The target is a LytTR family transcriptional regulator from Rhodocytophaga rosea, possibly a single domain of it: MLCLYSEEKETFVLTHDNKTYLIDLSLDKLAEQLPASLFFRANRKFIVAATIVNSMQADTYGKLLVHLKAHPKLPPNLTISRDKAPAFRQWLKR

The starting binder is a 113-residue nanobody: QVQLQESGGGLVQAGGSLRLSCAASGNSFSLLLMGWYRQAPGKEREFVAAIFLSGSTHYADSVKGRFTISRDNAKNTVYLQMNSLKPEDTAVYYCASILFNYWGQGTQVTVSS

Predicted structure:
Amino acid sequence: MLCLYSEEKETFVLTHDNKTYLIDLSLDKLAEQLPASLFFRANRKFIVAATIVNSMQADTYGKLLVHLKAHPKLPPNLTISRDKAPAFRQWLKR
Amino acid sequence: QVQLQESGGGLVQAGGSLRLSCAASGNSFSLLLMGWYRQAPGKEREFVAAIFLSGSTHYADSVKGRFTISRDNAKNTVYLQMNSLKPEDTAVYYCASILFNYWGQGTQVTVSS
């Protein structure tokens, strides 16, 4: 399982076999339920597994630009807010 | 569409062991990520362990090394082996299909000193 994302107020899971499934839960509810060691709420639109993170770099404002594994259903990167950046770095170290 | 039934709870002395079972019905997609959660009186429900359909596992820090989650995909059954039980493990334990928000009725585990 690669990530969960919101699109047009619907929630989807993208799996390792490149299939997309509709999930009848919001990302907010999923963030409460999902094991925090497995998944990180990267921003309003994405919950990610560590396996899709290729690299990251900080900007001058302390936000993280995270480059994702190449996939047709994923953007090439996503942004993590300054407030969440320290937690994301610590989550990835494990 | 998914039905979950826990069993195996009970009363056990501290240091003892219990094995919980969760019989699941549903298609393999609905069982992609299965887990155990627990809720003690007056506390919020907390994550215990999870297992993917592939067999990959994850644990809460408080149970690592003591609890083992497993699954038998041929029987659509998920297990929680609980060893070295402590009084603080006392709770109602719930089986869940995490991505689809299906929950069992819960099984009581009570660990006496």

Numbering runs sequentially along each chain, without an antibody scheme. The target site is largely hydrophobic. It includes Val13, Thr15, Tyr21 and Leu22 on strands, Lys29, Leu30 and Gln33 in helix, and loop residues such as Met1, Ile23, Leu25, Leu34, Pro35, Leu38 and Phe39. The nanobody approaches with all three CDR loops and part of its framework.

Every structure and change in binding described here is computed, not measured. Mutations are always in the binder, and each design is compared with the incumbent, the best so far.

## Design 1: Phe100 to Ile

Phe100 in CDR3 rests against target Ile23. With Ile in its place, predicted binding is weaker. The complex cannot be modelled reliably, so it is only a guess that this interface depends on the ring's broad surface.

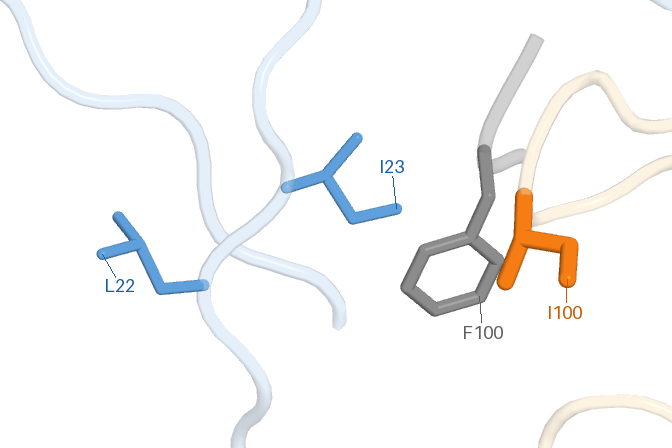
Phe100 to Ile near target Leu22 and Ile23, with the old side chain gray, the new one orange and target residues blue. The close-ups each come from a single predicted structure, whose polar contacts are dashed; only those that persist from model to model count as bonds in the text.

## Design 2: Leu99 to Met

Leu99, also in CDR3, touches target Ile23 too. Met leaves predicted binding about the same, and the incumbent stays. The new side chain meets target Met1 and Val13 instead, and binder Leu32 also reaches Met1, suggesting an even trade of hydrophobic contacts.

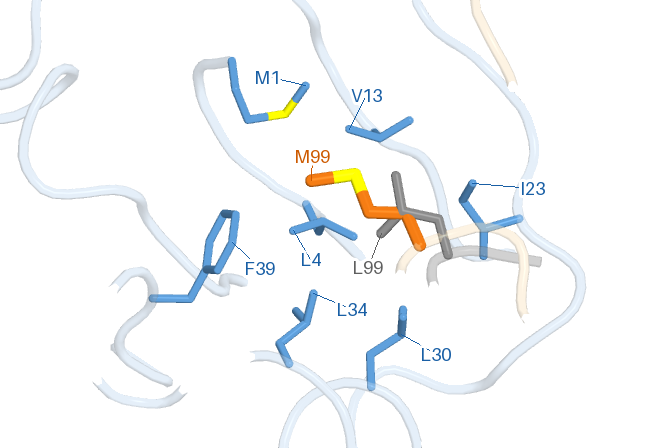
Leu99 to Met among target residues including Met1, Val13 and Ile23.

## Design 3: Phe52 to Ile, Asn101 to Ile

Phe52 in CDR2 lies against target Met1 and Leu38, and Asn101 in CDR3 against Leu25. Changing both to Ile weakens predicted binding. No dependable structure emerges, and either mutation could be responsible.

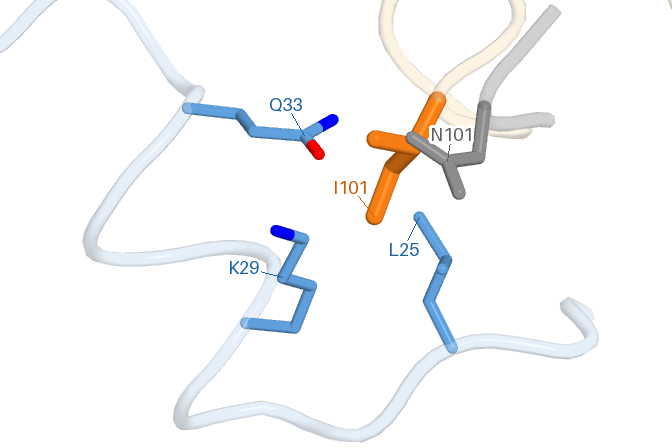
Asn101 to Ile near target Leu25, Lys29 and Gln33, with the variant overlaid on the earlier pose.

## Design 4: Asn101 to Arg

Here only Asn101, the neighbor of target Leu25, changes. Predicted binding is weaker with Arg, and the binder's placement becomes uncertain. A long, positive side chain may sit poorly beside a leucine and the like-charged target Lys29.

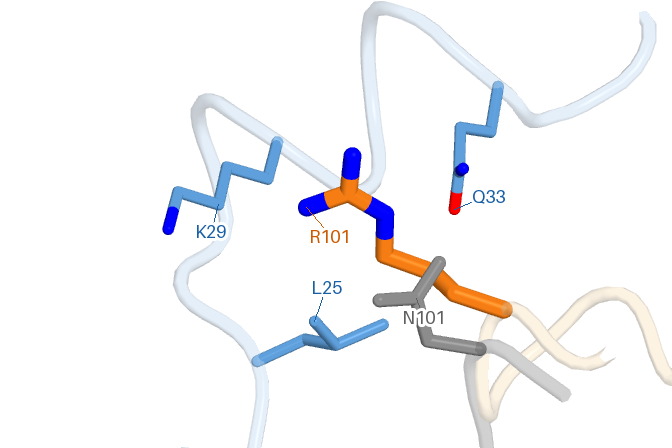
Asn101 to Arg beside target Leu25, Lys29 and Gln33.

## Design 5: Asn101 to Leu

Leu is close in size to the Asn that touches target Leu25, but is nonpolar. Predicted binding is stronger, and this design becomes the incumbent.

Leu101 keeps Leu25 and adds target Lys29, Leu30 and Gln33. It probably fits a small hydrophobic patch formed by the leucines and the carbon stems of the polar residues. Elsewhere, binder Phe29 gains target Thr15, while binder Ile98 gains Pro35 and gives up its backbone hydrogen bond to Gln33.

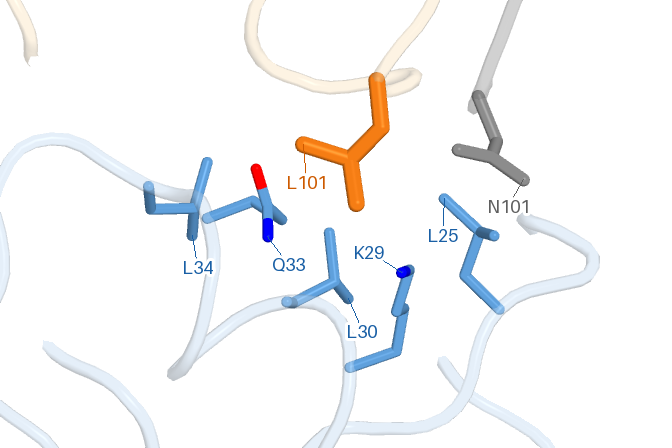
Asn101 to Leu with target Leu25, Lys29, Leu30, Gln33 and Leu34.

## Design 6: His58 to Trp, Leu101 to Phe

His58 in CDR2 contacts target Leu38, and Leu101 fills the patch beside Leu25. With larger rings at both positions, predicted binding is far weaker. Crowding is plausible, but there is no trustworthy pose to show which ring might cause it.

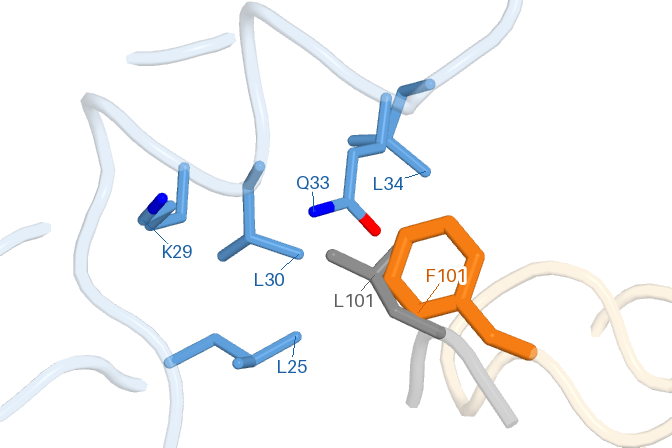
Leu101 to Phe near target Leu25, Lys29, Leu30 and Gln33.

## Design 7: Phe29 to Arg, Leu33 to Phe

In CDR1, Phe29 covers target Val13, Thr15 and Tyr21, while Leu33 meets Phe39. The pair of mutations makes predicted binding much weaker. The binder has no clear placement, so the effects of the new charge and the added bulk cannot be separated.

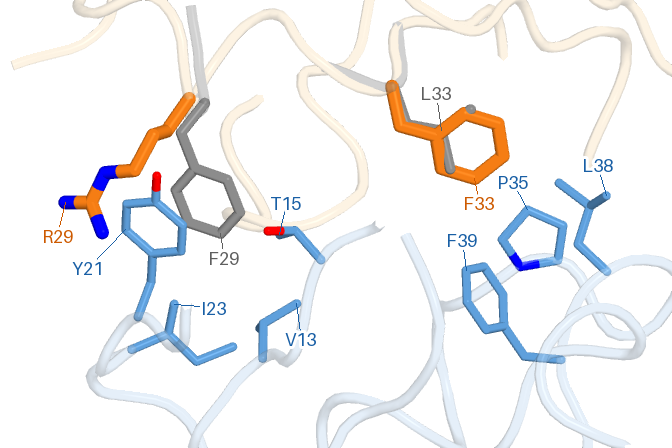
Phe29 to Arg and Leu33 to Phe near target Val13, Thr15, Tyr21 and Phe39, overlaid on the earlier pose.

## Design 8: Phe29 to Lys, Phe52 to Ser

Phe29 still covers target Val13, Thr15 and Tyr21, but in the incumbent Phe52 only grazes Met1. Replacing both gives stronger predicted binding, and both mutations are carried forward.

Binder Lys29 lies against Tyr21 and hydrogen-bonds to the backbone of target Leu22, while Ser52 makes no lasting contact. Binder Leu32, Phe47 and Leu99 pick up target Tyr21, Leu38 and Val13 respectively, and framework Tyr37 loses its hydrogen bond to the Gln33 backbone. Lysine may suit this spot because its stem can pack while its tip donates a hydrogen bond, though neither mutation can be credited alone.

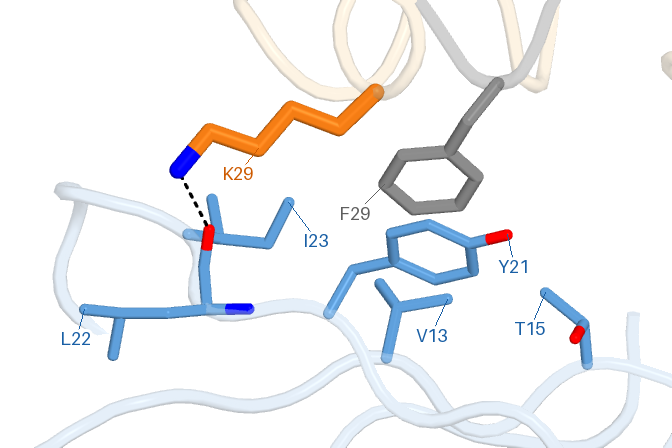
Phe29 to Lys with target Val13, Thr15, Tyr21, Leu22 and Ile23.

## Design 9: Leu101 to Trp

Leu101 now touches target Leu25, Lys29 and Gln33. Predicted binding is far weaker with Trp. Of those partners only Gln33 remains, although binder Leu33 gains target Met1. The double ring seems too large to settle where leucine does.

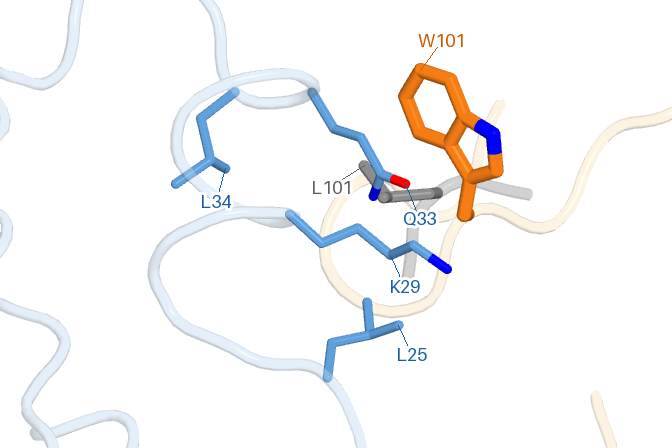
Leu101 to Trp beside target Leu25, Lys29, Gln33 and Leu34.

## Design 10: Phe100 to Tyr

This mutation adds a hydroxyl to the ring resting on target Ile23. Predicted binding is essentially unchanged, so Phe stays. Tyr100 keeps Ile23 and hydrogen-bonds to the target's Leu22 backbone, while binder His58 gains Ser37 and Leu99 gains Ile23. The new bond may merely repay the cost of taking the hydroxyl out of water.

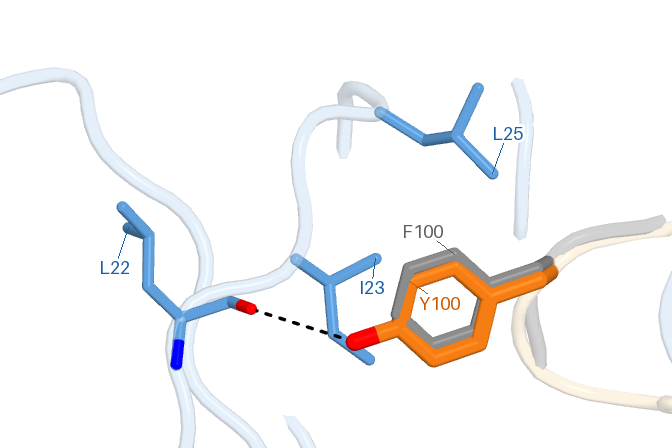
Phe100 to Tyr near target Leu22, Ile23 and Leu25.

## Design 11: Ile98 to Leu

Ile98 in CDR3 sits against target Pro35. Its isomer Leu gives weaker predicted binding. The Pro35 contact survives and binder Leu99 even gains target Ile23 and Leu34, so the contacts do not explain the loss. Ile's branch near the backbone may help shape the loop.

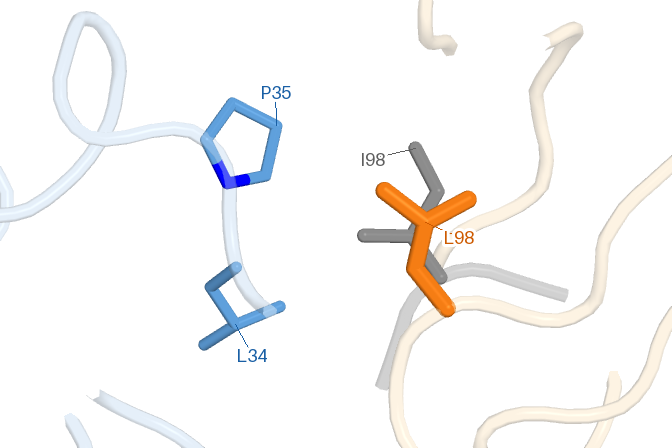
Ile98 to Leu beside target Leu34 and Pro35.

## Design 12: Lys29 to Ser, Leu101 to Asn

Binder Lys29 engages target Tyr21 and the Leu22 backbone, while Leu101 touches target Leu25, Lys29 and Gln33. Together, the mutations weaken predicted binding.

Ser29 keeps Tyr21 without the hydrogen bond, and Asn101 keeps only Leu25 and Gln33. Binder Tyr37 and Ile98 recover their hydrogen bonds to Gln33, and Leu33 swaps target Phe39 for Met1, but Phe47 loses Leu38 and Ile98 loses Pro35. Design 5 suggests that giving up Leu101 accounts for at least part of the decline.

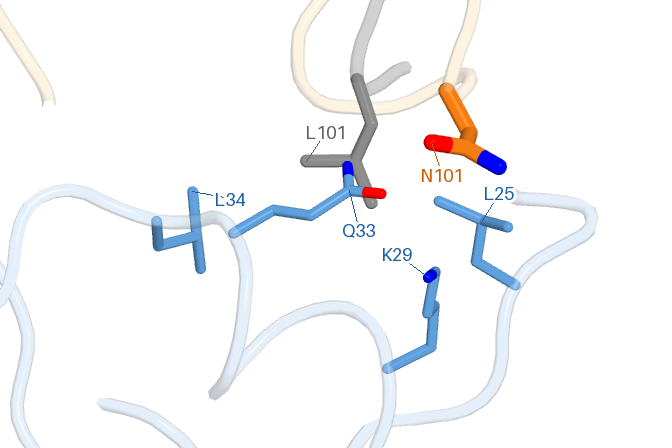
Leu101 to Asn with target Leu25, Lys29, Gln33 and Leu34.

## Design 13: Leu32 to Ile, Leu101 to Gly

Leu32 in CDR1 leans on target Tyr21, and Leu101 occupies the Leu25 patch. Predicted binding comes out weaker. Ile32 retains Tyr21 and adds Thr15, whereas Gly101 hardly reaches Leu25 and Gln33. Again the hydrogen bonds to Gln33 return as the Phe47–Leu38 and Ile98–Pro35 contacts disappear. The emptied patch is the likelier cause, though Ile32 is not tested alone.

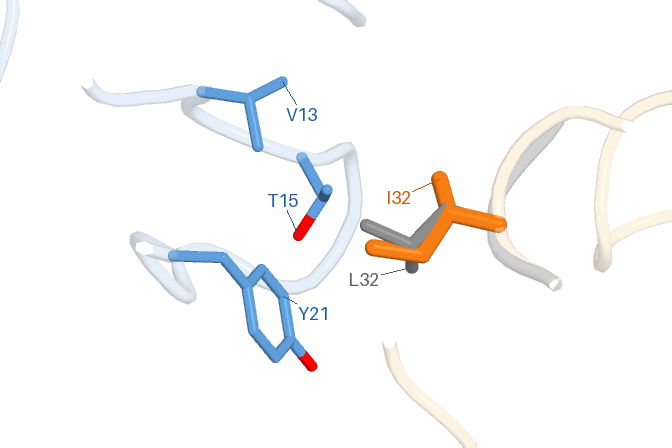
Leu32 to Ile near target Val13, Thr15 and Tyr21.

## Design 14: Leu32 to Phe, Leu99 to Arg

Leu32 contacts target Tyr21, and Leu99 contacts Met1 and Val13. This combination leaves predicted binding far weaker, with no credible model of the complex. Placing a charge against nonpolar residues could be costly, but the larger ring may also contribute.

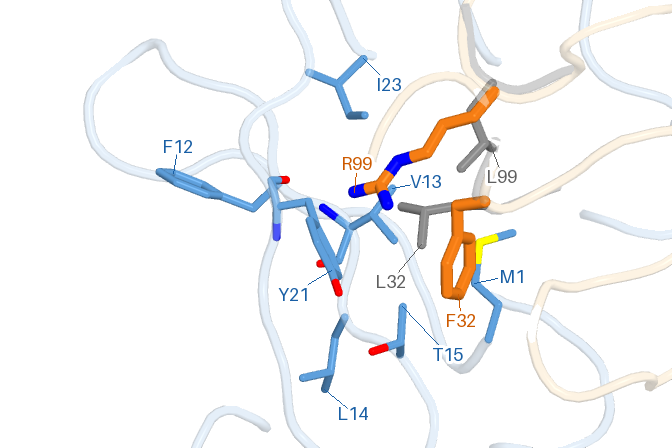
Leu99 to Arg and Leu32 to Phe near target Met1, Val13, Tyr21 and Ile23, overlaid on the earlier pose.

## Design 15: Phe100 to Ile

Phe100 still rests on target Ile23, as it does before design 1, but the incumbent now carries Lys29, Ser52 and Leu101. Predicted binding is stronger, making this the new incumbent.

Ile100 only brushes target Ile23 and Leu25, while binder Lys29 gains Ile23. Removing the ring may make room for that lysine, which the starting binder lacks. The same mutation can thus have opposite effects in different backgrounds.

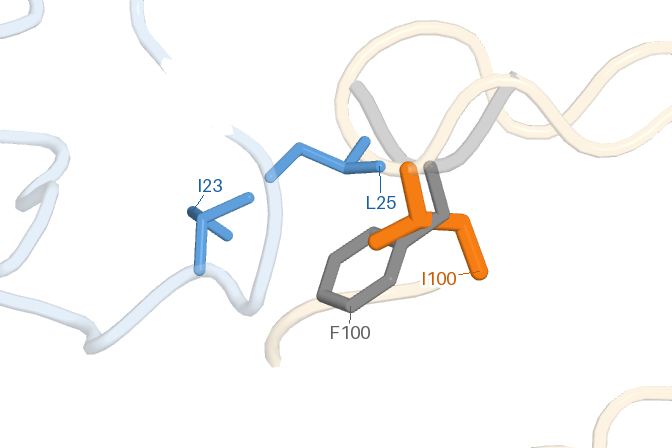
Phe100 to Ile beside target Ile23 and Leu25.

## Design 16: Leu32 to Phe, Leu101 to Arg

Leu32 now touches target Thr15 and Tyr21, and Leu101 touches target Leu25, Lys29, Leu30 and Gln33. With both replaced, predicted binding is much weaker. Phe32 spreads across target Met1, Val13, Tyr21 and Ile23, but binder Lys29 loses Ile23 and Arg101 keeps only Gln33. Design 4 makes Arg a suspect, without clearing Phe32.

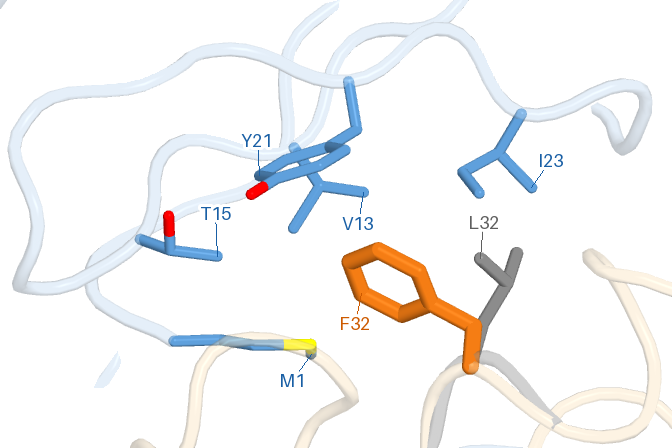
Leu32 to Phe among target Met1, Val13, Thr15, Tyr21 and Ile23, with the old binder overlaid on the new pose.

## What the predictions favor

The best overall is design 15, which carries Phe29 to Lys, Phe52 to Ser, Phe100 to Ile and Asn101 to Leu. Its predicted binding is far stronger than the starting binder's, and its interface is modelled with moderate confidence.

Its sequence is: QVQLQESGGGLVQAGGSLRLSCAASGNSKSLLLMGWYRQAPGKEREFVAAISLSGSTHYADSVKGRFTISRDNAKNTVYLQMNSLKPEDTAVYYCASILILYWGQGTQVTVSS

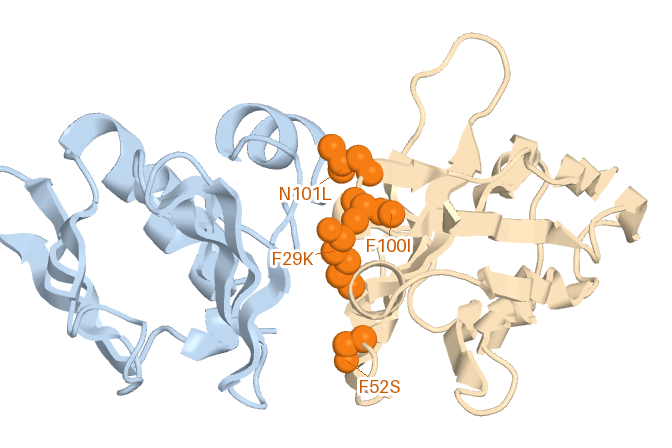
The final complex, with the target pale blue, the binder pale orange and side chains that differ from the start as orange spheres.

The clearest preference is for a medium-sized hydrophobic side chain, specifically Leu, at binder position 101, against target Leu25, Lys29, Leu30 and Gln33. At binder position 29, the predictions favor Lys, introduced together with Ser52, lying along target Tyr21 and Ile23 and bonding to the Leu22 backbone. Ile is preferred at position 100 only in the later background.

The rest of the interface is mostly nonpolar packing. Binder Leu32 meets target Thr15 and Tyr21, Leu33 meets Phe39, Phe47 meets Pro35 and Leu38, and His58 meets Leu38. Ile outperforms Leu at position 98 against target Pro35, while Leu or Met serves at position 99 against Met1 and Val13.

The predictions argue against Trp, Arg or a return to Asn at position 101. Gly or Phe there, Phe at 32 or 33, Trp at 58 and Arg at 29 or 99 also warrant caution, though each appears only in paired mutations. Extra hydrogen bonds are no guarantee of stronger predicted binding, and well-fitted hydrophobic side chains appear to matter more on this surface.